A helical minibinder against 2'-deoxynucleoside 5'-phosphate N-hydrolase 1

The starting design is an 83-residue minibinder that lays its second and third helices across a loop-rich surface of 2'-deoxynucleoside 5'-phosphate N-hydrolase 1 from the TACK group. Nothing here has been measured; every structure and outcome is a computed prediction.

Target: MAAKVYLAVPIIGGRDLESAREIAQVIECLGHQVISSWVLAPDPGWSLSAKDVYIRDTEAIKRCDILMAEVSVPSHGVGMEIMLAHVLNKRIFCLHRPFTNISRLILGMPGVEIVEYRSSTDLKEKLRHLL

Starting design: MEREIARVMRRIERLVAILIRSENPQIRQNARAALQRARKERQLANKPGVSEADREYLLEAMRRRLKDARVLYELEQKRRRAQ

Computed backbone of the complex, before any changes:
Amino acid sequence: MAAKVYLAVPIIGGRDLESAREIAQVIECLGHQVISSWVLAPDPGWSLSAKDVYIRDTEAIKRCDILMAEVSVPSHGVGMEIMLAHVLNKRIFCLHRPFTNISRLILGMPGVEIVEYRSSTDLKEKLRHLL
Amino acid sequence: MEREIARVMRRIERLVAILIRSENPQIRQNARAALQRARKERQLANKPGVSEADREYLLEAMRRRLKDARVLYELEQKRRRAQ
């Protein structure tokens, strides 16, 4: 059964567009849909007002089945999106690269599924068993 | 491997030097972040005792910073042409 996945990644600083696109491709290869498509675009809506960003992002989180966050670098937005998903009882994956320090608040969240990945191939194999 | 790391780092630095002058604060901030991440990855890759597999992984991570800097550069050029 296809799930709607909100892919949460850093946008303001620490953006890794290549990784975001790789993660999205893995999600879709496994039969699921990334609904936060703006995170995959070179310009993710930088001309939108702050209010419009808040509405777009939070409404999409309400609609998702799964929030999947890239947590390799600190991001205020990703942290807020994770907490909103948690409060809404969404299934949450937090993905990170090797050689990164993950927020202890994220690591301590009940029910969070933490996945370390070196490559898109590695991620696909790990997610195949979890999704 | 040391030469390749240095070459990738120089290419990142050249792009970021242009991008930190952008009138778009998102382009500036992401350019600075890419440089900062690349510097950390270089530091880790150059540590004594790092495995060859980890060094190769860290070089590839730096190449991702370069790719992202190039995307920012294309956005900056497009923005300037639209003015």

On binder helix 2, Asn30 hydrogen bonds to the backbone of target Ile11, Ile12 and Arg15, while Ala33 rests against target Gly13. On helix 3, Arg64 and Arg65 form salt bridges with target Asp16, and Lys67 with target Glu18. At one end, binder Gln26, Ile27, Leu72 and Leu75 gather around target Trp46; at the other, binder Tyr57 lies against target Pro98, Phe99 and Arg118. Each step mutates the best design so far and is compared with it.

Step 1 makes Gln29Phe, Tyr57Gln and Lys67Asn, and the predicted effect is strongly negative. The original side chains meet the target at Ile12, around Phe99 and at Glu18, so three separate footholds change at once. The variant cannot be placed reliably, leaving its contacts unknown.

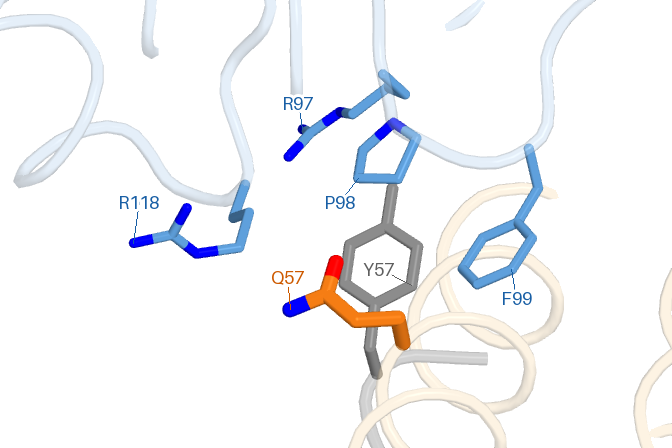
Tyr57Gln near target Pro98, Phe99 and Arg118, with the old side chain gray, the new one orange and target residues blue. The close-ups each come from a single predicted structure, whose polar contacts are dashed; only those that persist from model to model count as bonds in the text.

With Ile27Val, Tyr57Trp and Leu75Trp in step 2, the modelled interface deteriorates. Both tryptophans add contacts, Trp57 with target Arg97 and the Arg118 backbone, and Trp75 with target Asp43. The shorter Val27, however, only grazes target Trp46, a loss that may outweigh those gains.

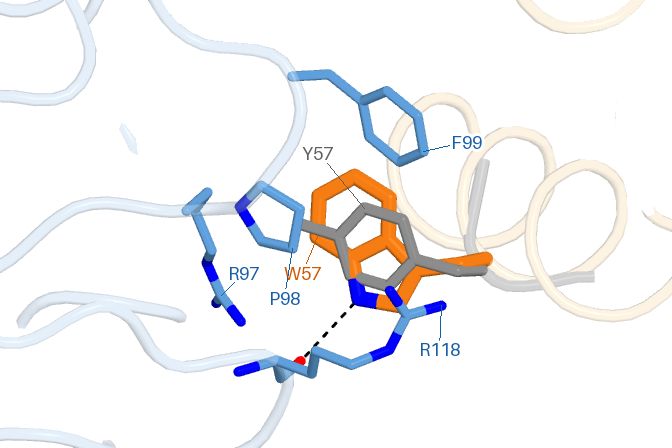
Tyr57Trp beside target Arg97, Pro98, Phe99 and Arg118.

Step 3 tries Ala33Asn, Arg37Met and Leu75Asp, with a large negative predicted effect. None of the new side chains stays in contact with the target, giving up packing against its Gly13, Val73, Pro42 and Trp46. Binder Asn30 also loses its hydrogen bonds to target Ile11 and Ile12.

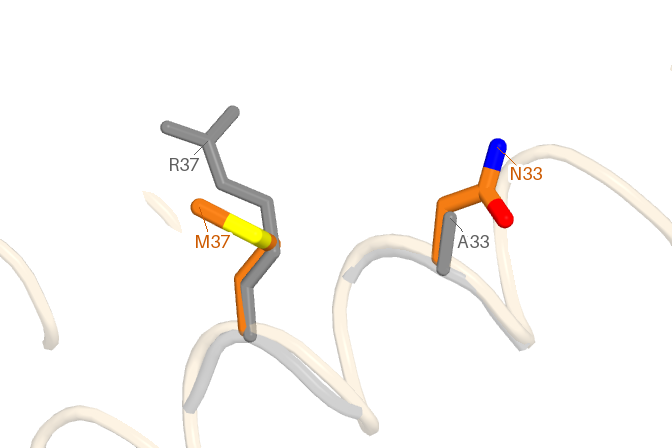
Arg37Met and Ala33Asn, with the old binder laid onto the new pose and no target residue near enough to draw.

In step 4, Gln36Arg, Ala53Glu and Lys67Tyr improve the modelled interface, and all three are carried forward. Tyr67 trades the salt bridge to target Glu18 for packing against Leu17 and a hydrogen bond to Arg21. A ring tipped with a hydroxyl suits this partly nonpolar, partly polar helix surface. Binder Arg36 and Glu53 have little or no contact with the target, though the three contributions cannot be separated.

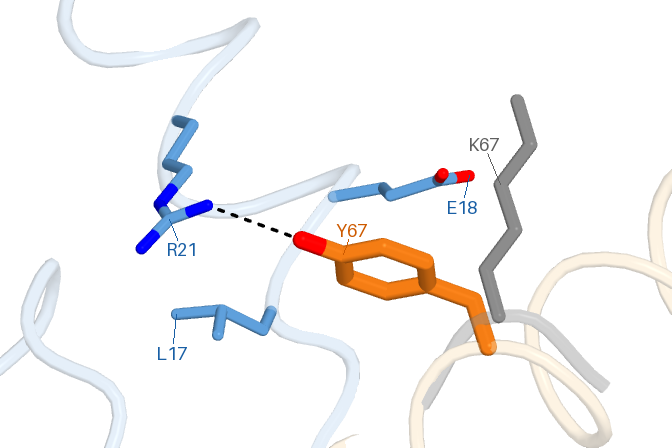
Lys67Tyr beside target Leu17, Glu18 and Arg21.

Step 5 introduces Gln26Val, Arg64Glu and Leu75Asp; the modelled interface deteriorates sharply. No dependable pose emerges. Judging from the old one, Glu64 would face target Asp16 with a like charge, and Asp75 would bring a carboxylate to the nonpolar rings of target Pro42 and Trp46.

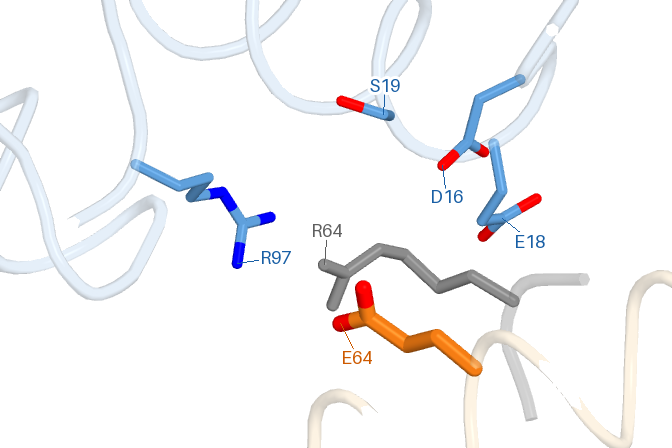
Arg64Glu near target Asp16, Glu18, Ser19 and Arg97.

For Gln26Ile, Tyr67His and Asp68Gln in step 6, the predicted effect is negative. Ile26 still meets target Trp46, and Gln68 removes a like charge beside target Asp16 while hydrogen bonding to the Arg15 backbone. But His67 loses target Leu17 and Arg21, and binder Arg64 loses its salt bridge, which may cancel any electrostatic relief.

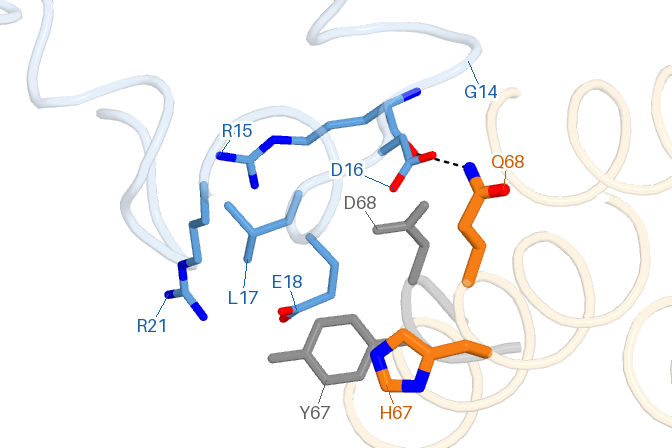
Asp68Gln and Tyr67His along target Gly14 to Glu18 and Arg21.

Step 7 combines Asn30Phe, Glu53Gln and Asp68Tyr, and the modelled interface deteriorates badly, with no trustworthy placement of the binder. A phenylalanine side chain cannot hydrogen bond to the target backbone as asparagine can, and two new rings may crowd the loop around target Arg15.

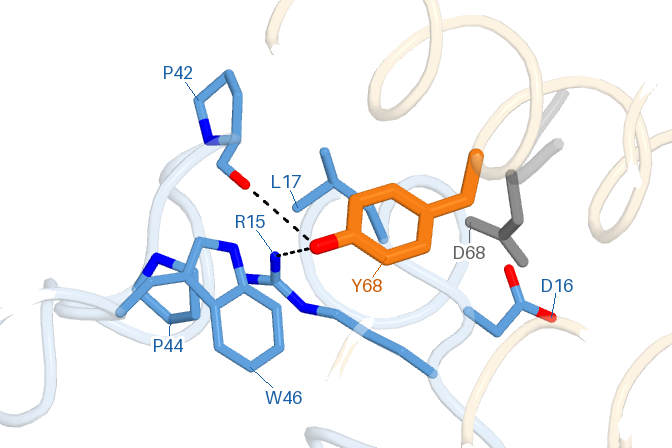
Asp68Tyr near target Arg15, Asp16, Leu17, Pro42 and Trp46.

Ala33Phe, Glu53Asp and Leu58Met, in step 8, have a strongly negative predicted effect. Phe33 reaches beyond target Gly13 to Gly14 and Val73, while the other two keep their predecessors' partners. The contacts do not explain the result, although a bulky ring might hinder the helix's close approach to the glycines.

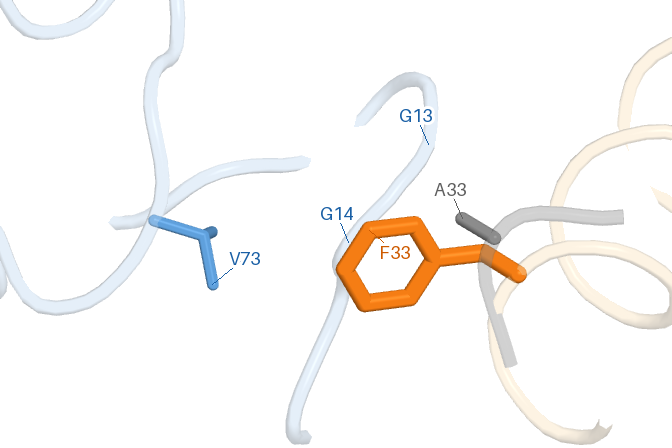
Ala33Phe beside target Gly13, Gly14 and Val73.

Step 9 brings Gln26Asp, Asp68Glu and Leu75Asp, and the modelled interface deteriorates greatly. Asp26 stays against target Trp46, but Asp75 lets go of the target. Glu68 keeps the like charge beside target Asp16 while losing the hydrogen bond to the Leu17 backbone. Carboxylates seem poorly matched to this acidic and nonpolar surface.

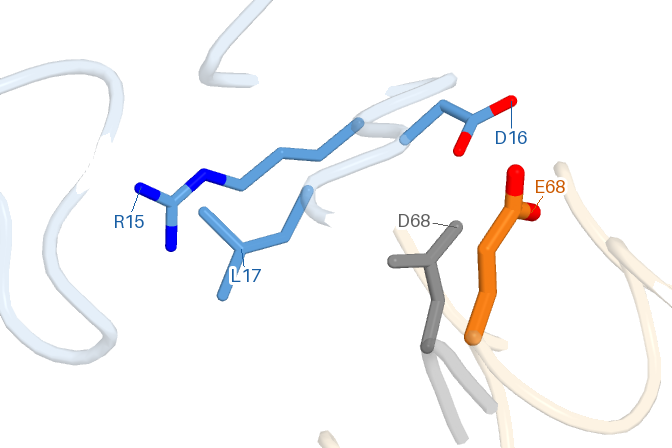
Asp68Glu beside target Arg15, Asp16 and Leu17.

Step 10 makes Gln26His, Leu58Ile and Asp68Leu. The predicted effect is positive, and this becomes the best design so far. Leu68 sits against target Arg15 and Leu17, exchanging a backbone hydrogen bond and a likely repulsion from Asp16 for nonpolar packing. His26 retains target Trp46, whereas Ile58 leaves target Phe99 and binder Asp54 loses its salt bridge to target Arg118. The exchange at 68 is a plausible contributor, but it is not tested alone.

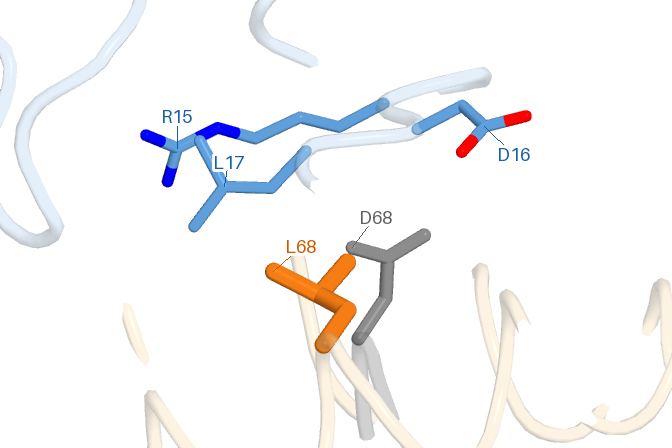
Asp68Leu beside target Arg15, Asp16 and Leu17.

With His26Phe, Tyr57Asp and Tyr67Lys in step 11, the predicted effect is heavily negative. Phe26 adds contact with target Ile12, and Asp57 and Lys67 form salt bridges with target Arg118 and Glu18. These apparently fail to replace the tyrosines' packing and hydrogen bonding at target Pro98, Leu17 and Arg21. Exposed salt bridges often yield little, because water competes for both charges.

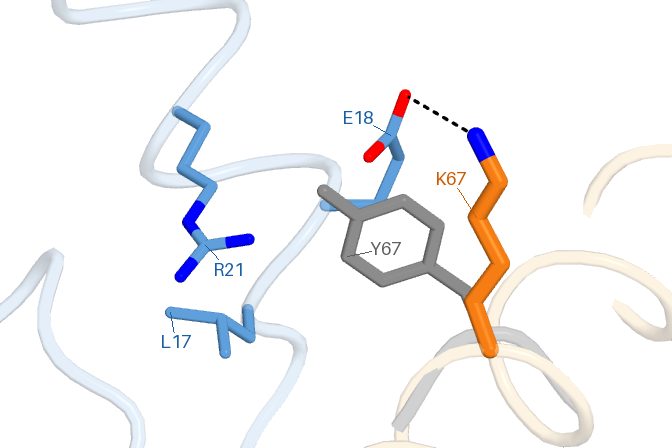
Tyr67Lys beside target Leu17, Glu18 and Arg21.

Step 12 restores three starting residues through His26Gln, Tyr67Lys and Leu68Asp, and the modelled interface deteriorates steeply. Gln26 still touches target Trp46, Lys67 abandons target Leu17 and Arg21 to pair with Glu18, and Asp68 again sits near target Asp16. Since the other accepted mutations remain, these three positions appear to matter as a group.

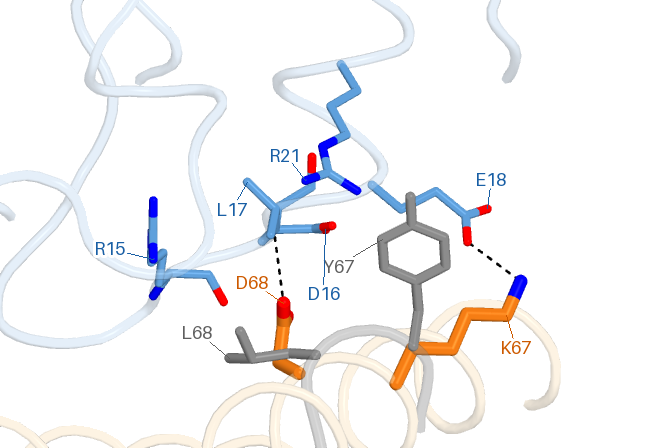
Leu68Asp and Tyr67Lys along target Arg15 to Glu18 and Arg21.

In step 13, Asn30Asp, Arg37Tyr and Arg65Lys give a large negative predicted effect. Asp30 loses the hydrogen bond to target Arg15, and Tyr37 lies against target Gly14 and Val73 without arginine's bond to the Gly14 backbone. Lys65 keeps its charge yet no longer engages target Asp16, suggesting that arginine's reach and shape matter.

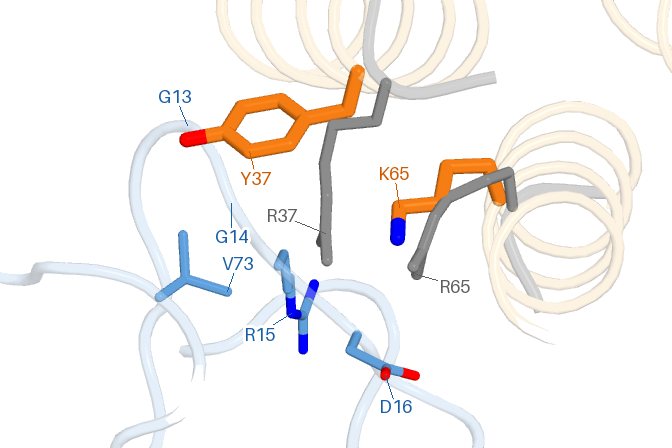
Arg37Tyr and Arg65Lys near target Gly13 to Asp16 and Val73.

Step 14 tries Ala33Ser, Arg63Tyr and Arg64Gln; the modelled interface deteriorates severely. Ser33 gains a hydrogen bond to the backbone of target Gly14, and Tyr63 remains peripheral. Gln64 still touches target Asp16, but without the salt bridge, the Glu18 contact or the hydrogen bond to Ser19. Losing that network may be the larger change.

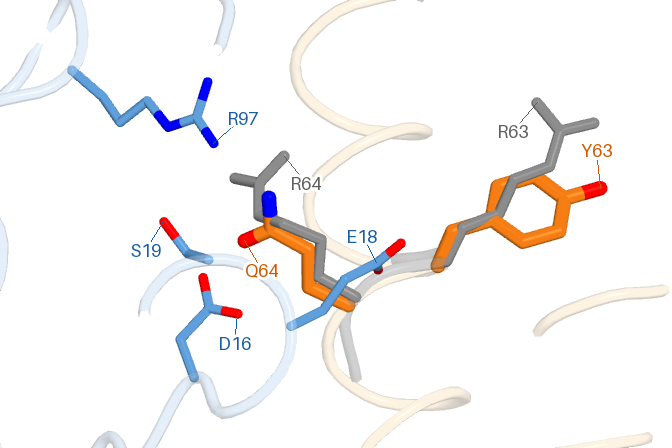
Arg64Gln and Arg63Tyr near target Asp16, Glu18, Ser19 and Arg97.

For step 15, the mutations are Ile27Trp, Ala33Asn and Tyr67Arg, and the predicted effect is strongly negative. Despite its size, Trp27 only brushes target Trp46, and Asn33 shifts from target Gly13 to Gly14. Arg67 behaves like lysine, pairing with target Glu18 and leaving Leu17 and Arg21, so charge again seems a poor substitute for tyrosine.

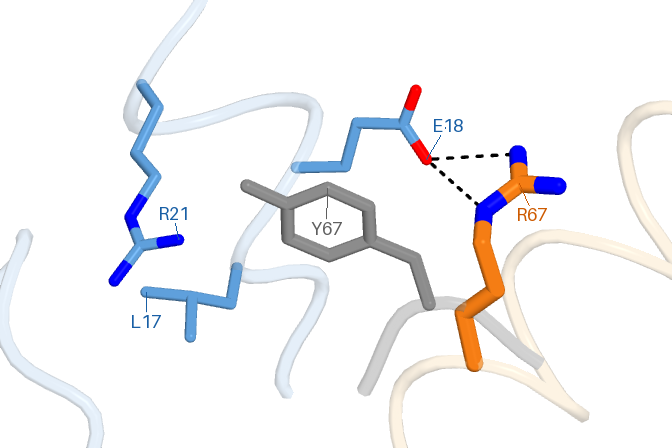
Tyr67Arg beside target Leu17, Glu18 and Arg21.

Ile27Asn, Ala33Gln and Arg65Asn follow in step 16, where the modelled interface deteriorates sharply and the pose becomes uncertain. Presumably Asn27 offers target Trp46 less nonpolar surface and Gln33 needs more room at target Gly13, while neutral Asn65 cannot form a salt bridge with target Asp16.

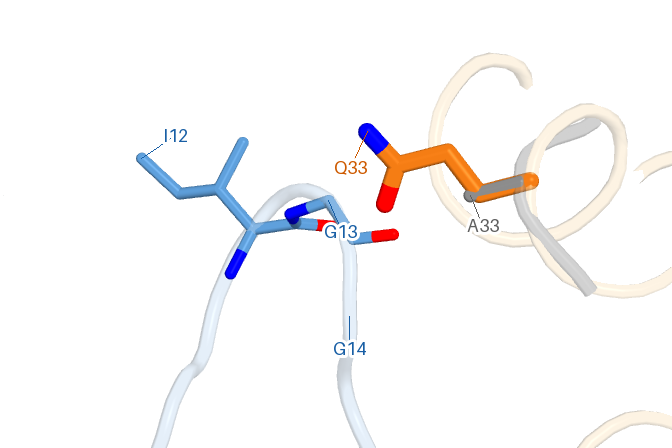
Ala33Gln near target Ile12, Gly13 and Gly14, with the variant laid onto the earlier design's pose.

Step 17 makes Arg37Lys, Arg64Leu and Tyr67Thr, with a heavily negative predicted effect. There is no reliable pose to inspect. The replaced residues hydrogen bond to target Gly14, Ser19 and Arg21, respectively, so the variant probably loses several anchors along with a salt bridge to target Asp16.

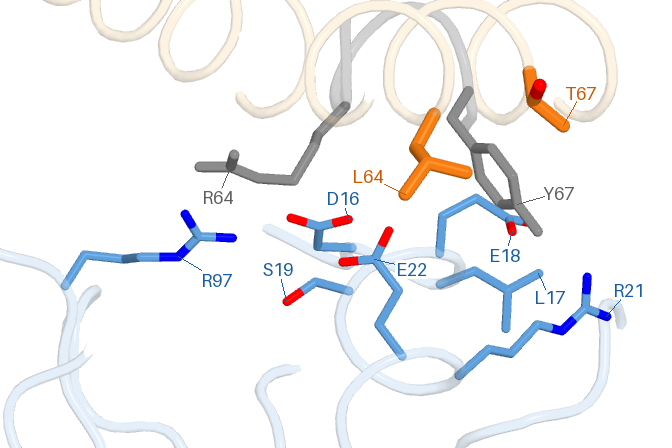
Arg64Leu and Tyr67Thr near target Asp16 to Ser19, Arg21 and Arg97.

The best design overall comes from step 10, and its modelled interface is confident and greatly improved over the start. It carries Gln26His, Gln36Arg, Ala53Glu, Leu58Ile, Lys67Tyr and Asp68Leu.

Final design: MEREIARVMRRIERLVAILIRSENPHIRQNARAALRRARKERQLANKPGVSEEDREYILEAMRRRLYLARVLYELEQKRRRAQ

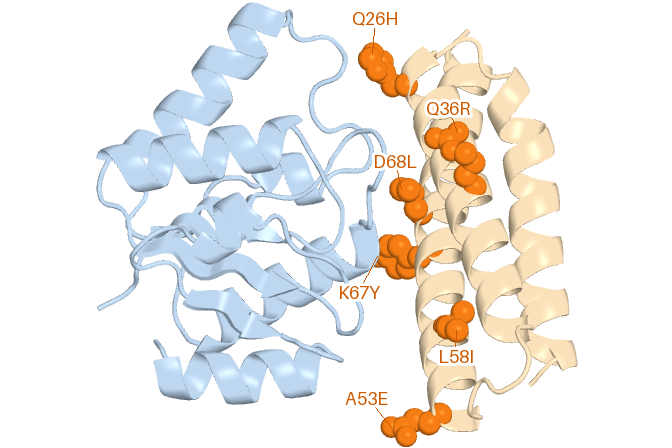
The final complex, with the target pale blue, the binder pale orange and side chains that differ from the start as orange spheres.

The predictions favor a binder that closely follows the target from Ile12 to Arg21, though each preference is inferred from mutations made in groups. On helix 2, that means a small Ala33 against target Gly13, with Asn30 and Arg37 hydrogen bonding to the same loop. On helix 3, it means Arg64 and Arg65 pairing with target Asp16, an aromatic, hydrogen-bonding Tyr67 spanning target Leu17 and Arg21, and a medium-sized nonpolar Leu68 alongside. At the edges, they favor aliphatic Ile27 and Leu75, joined by His26, around target Trp46, and Tyr57 against target Pro98 and Arg118. They disfavor acids at binder positions 68 and 75, larger residues at 33, replacing the arginines at 37, 64 and 65, and trading either interface tyrosine for a salt bridge.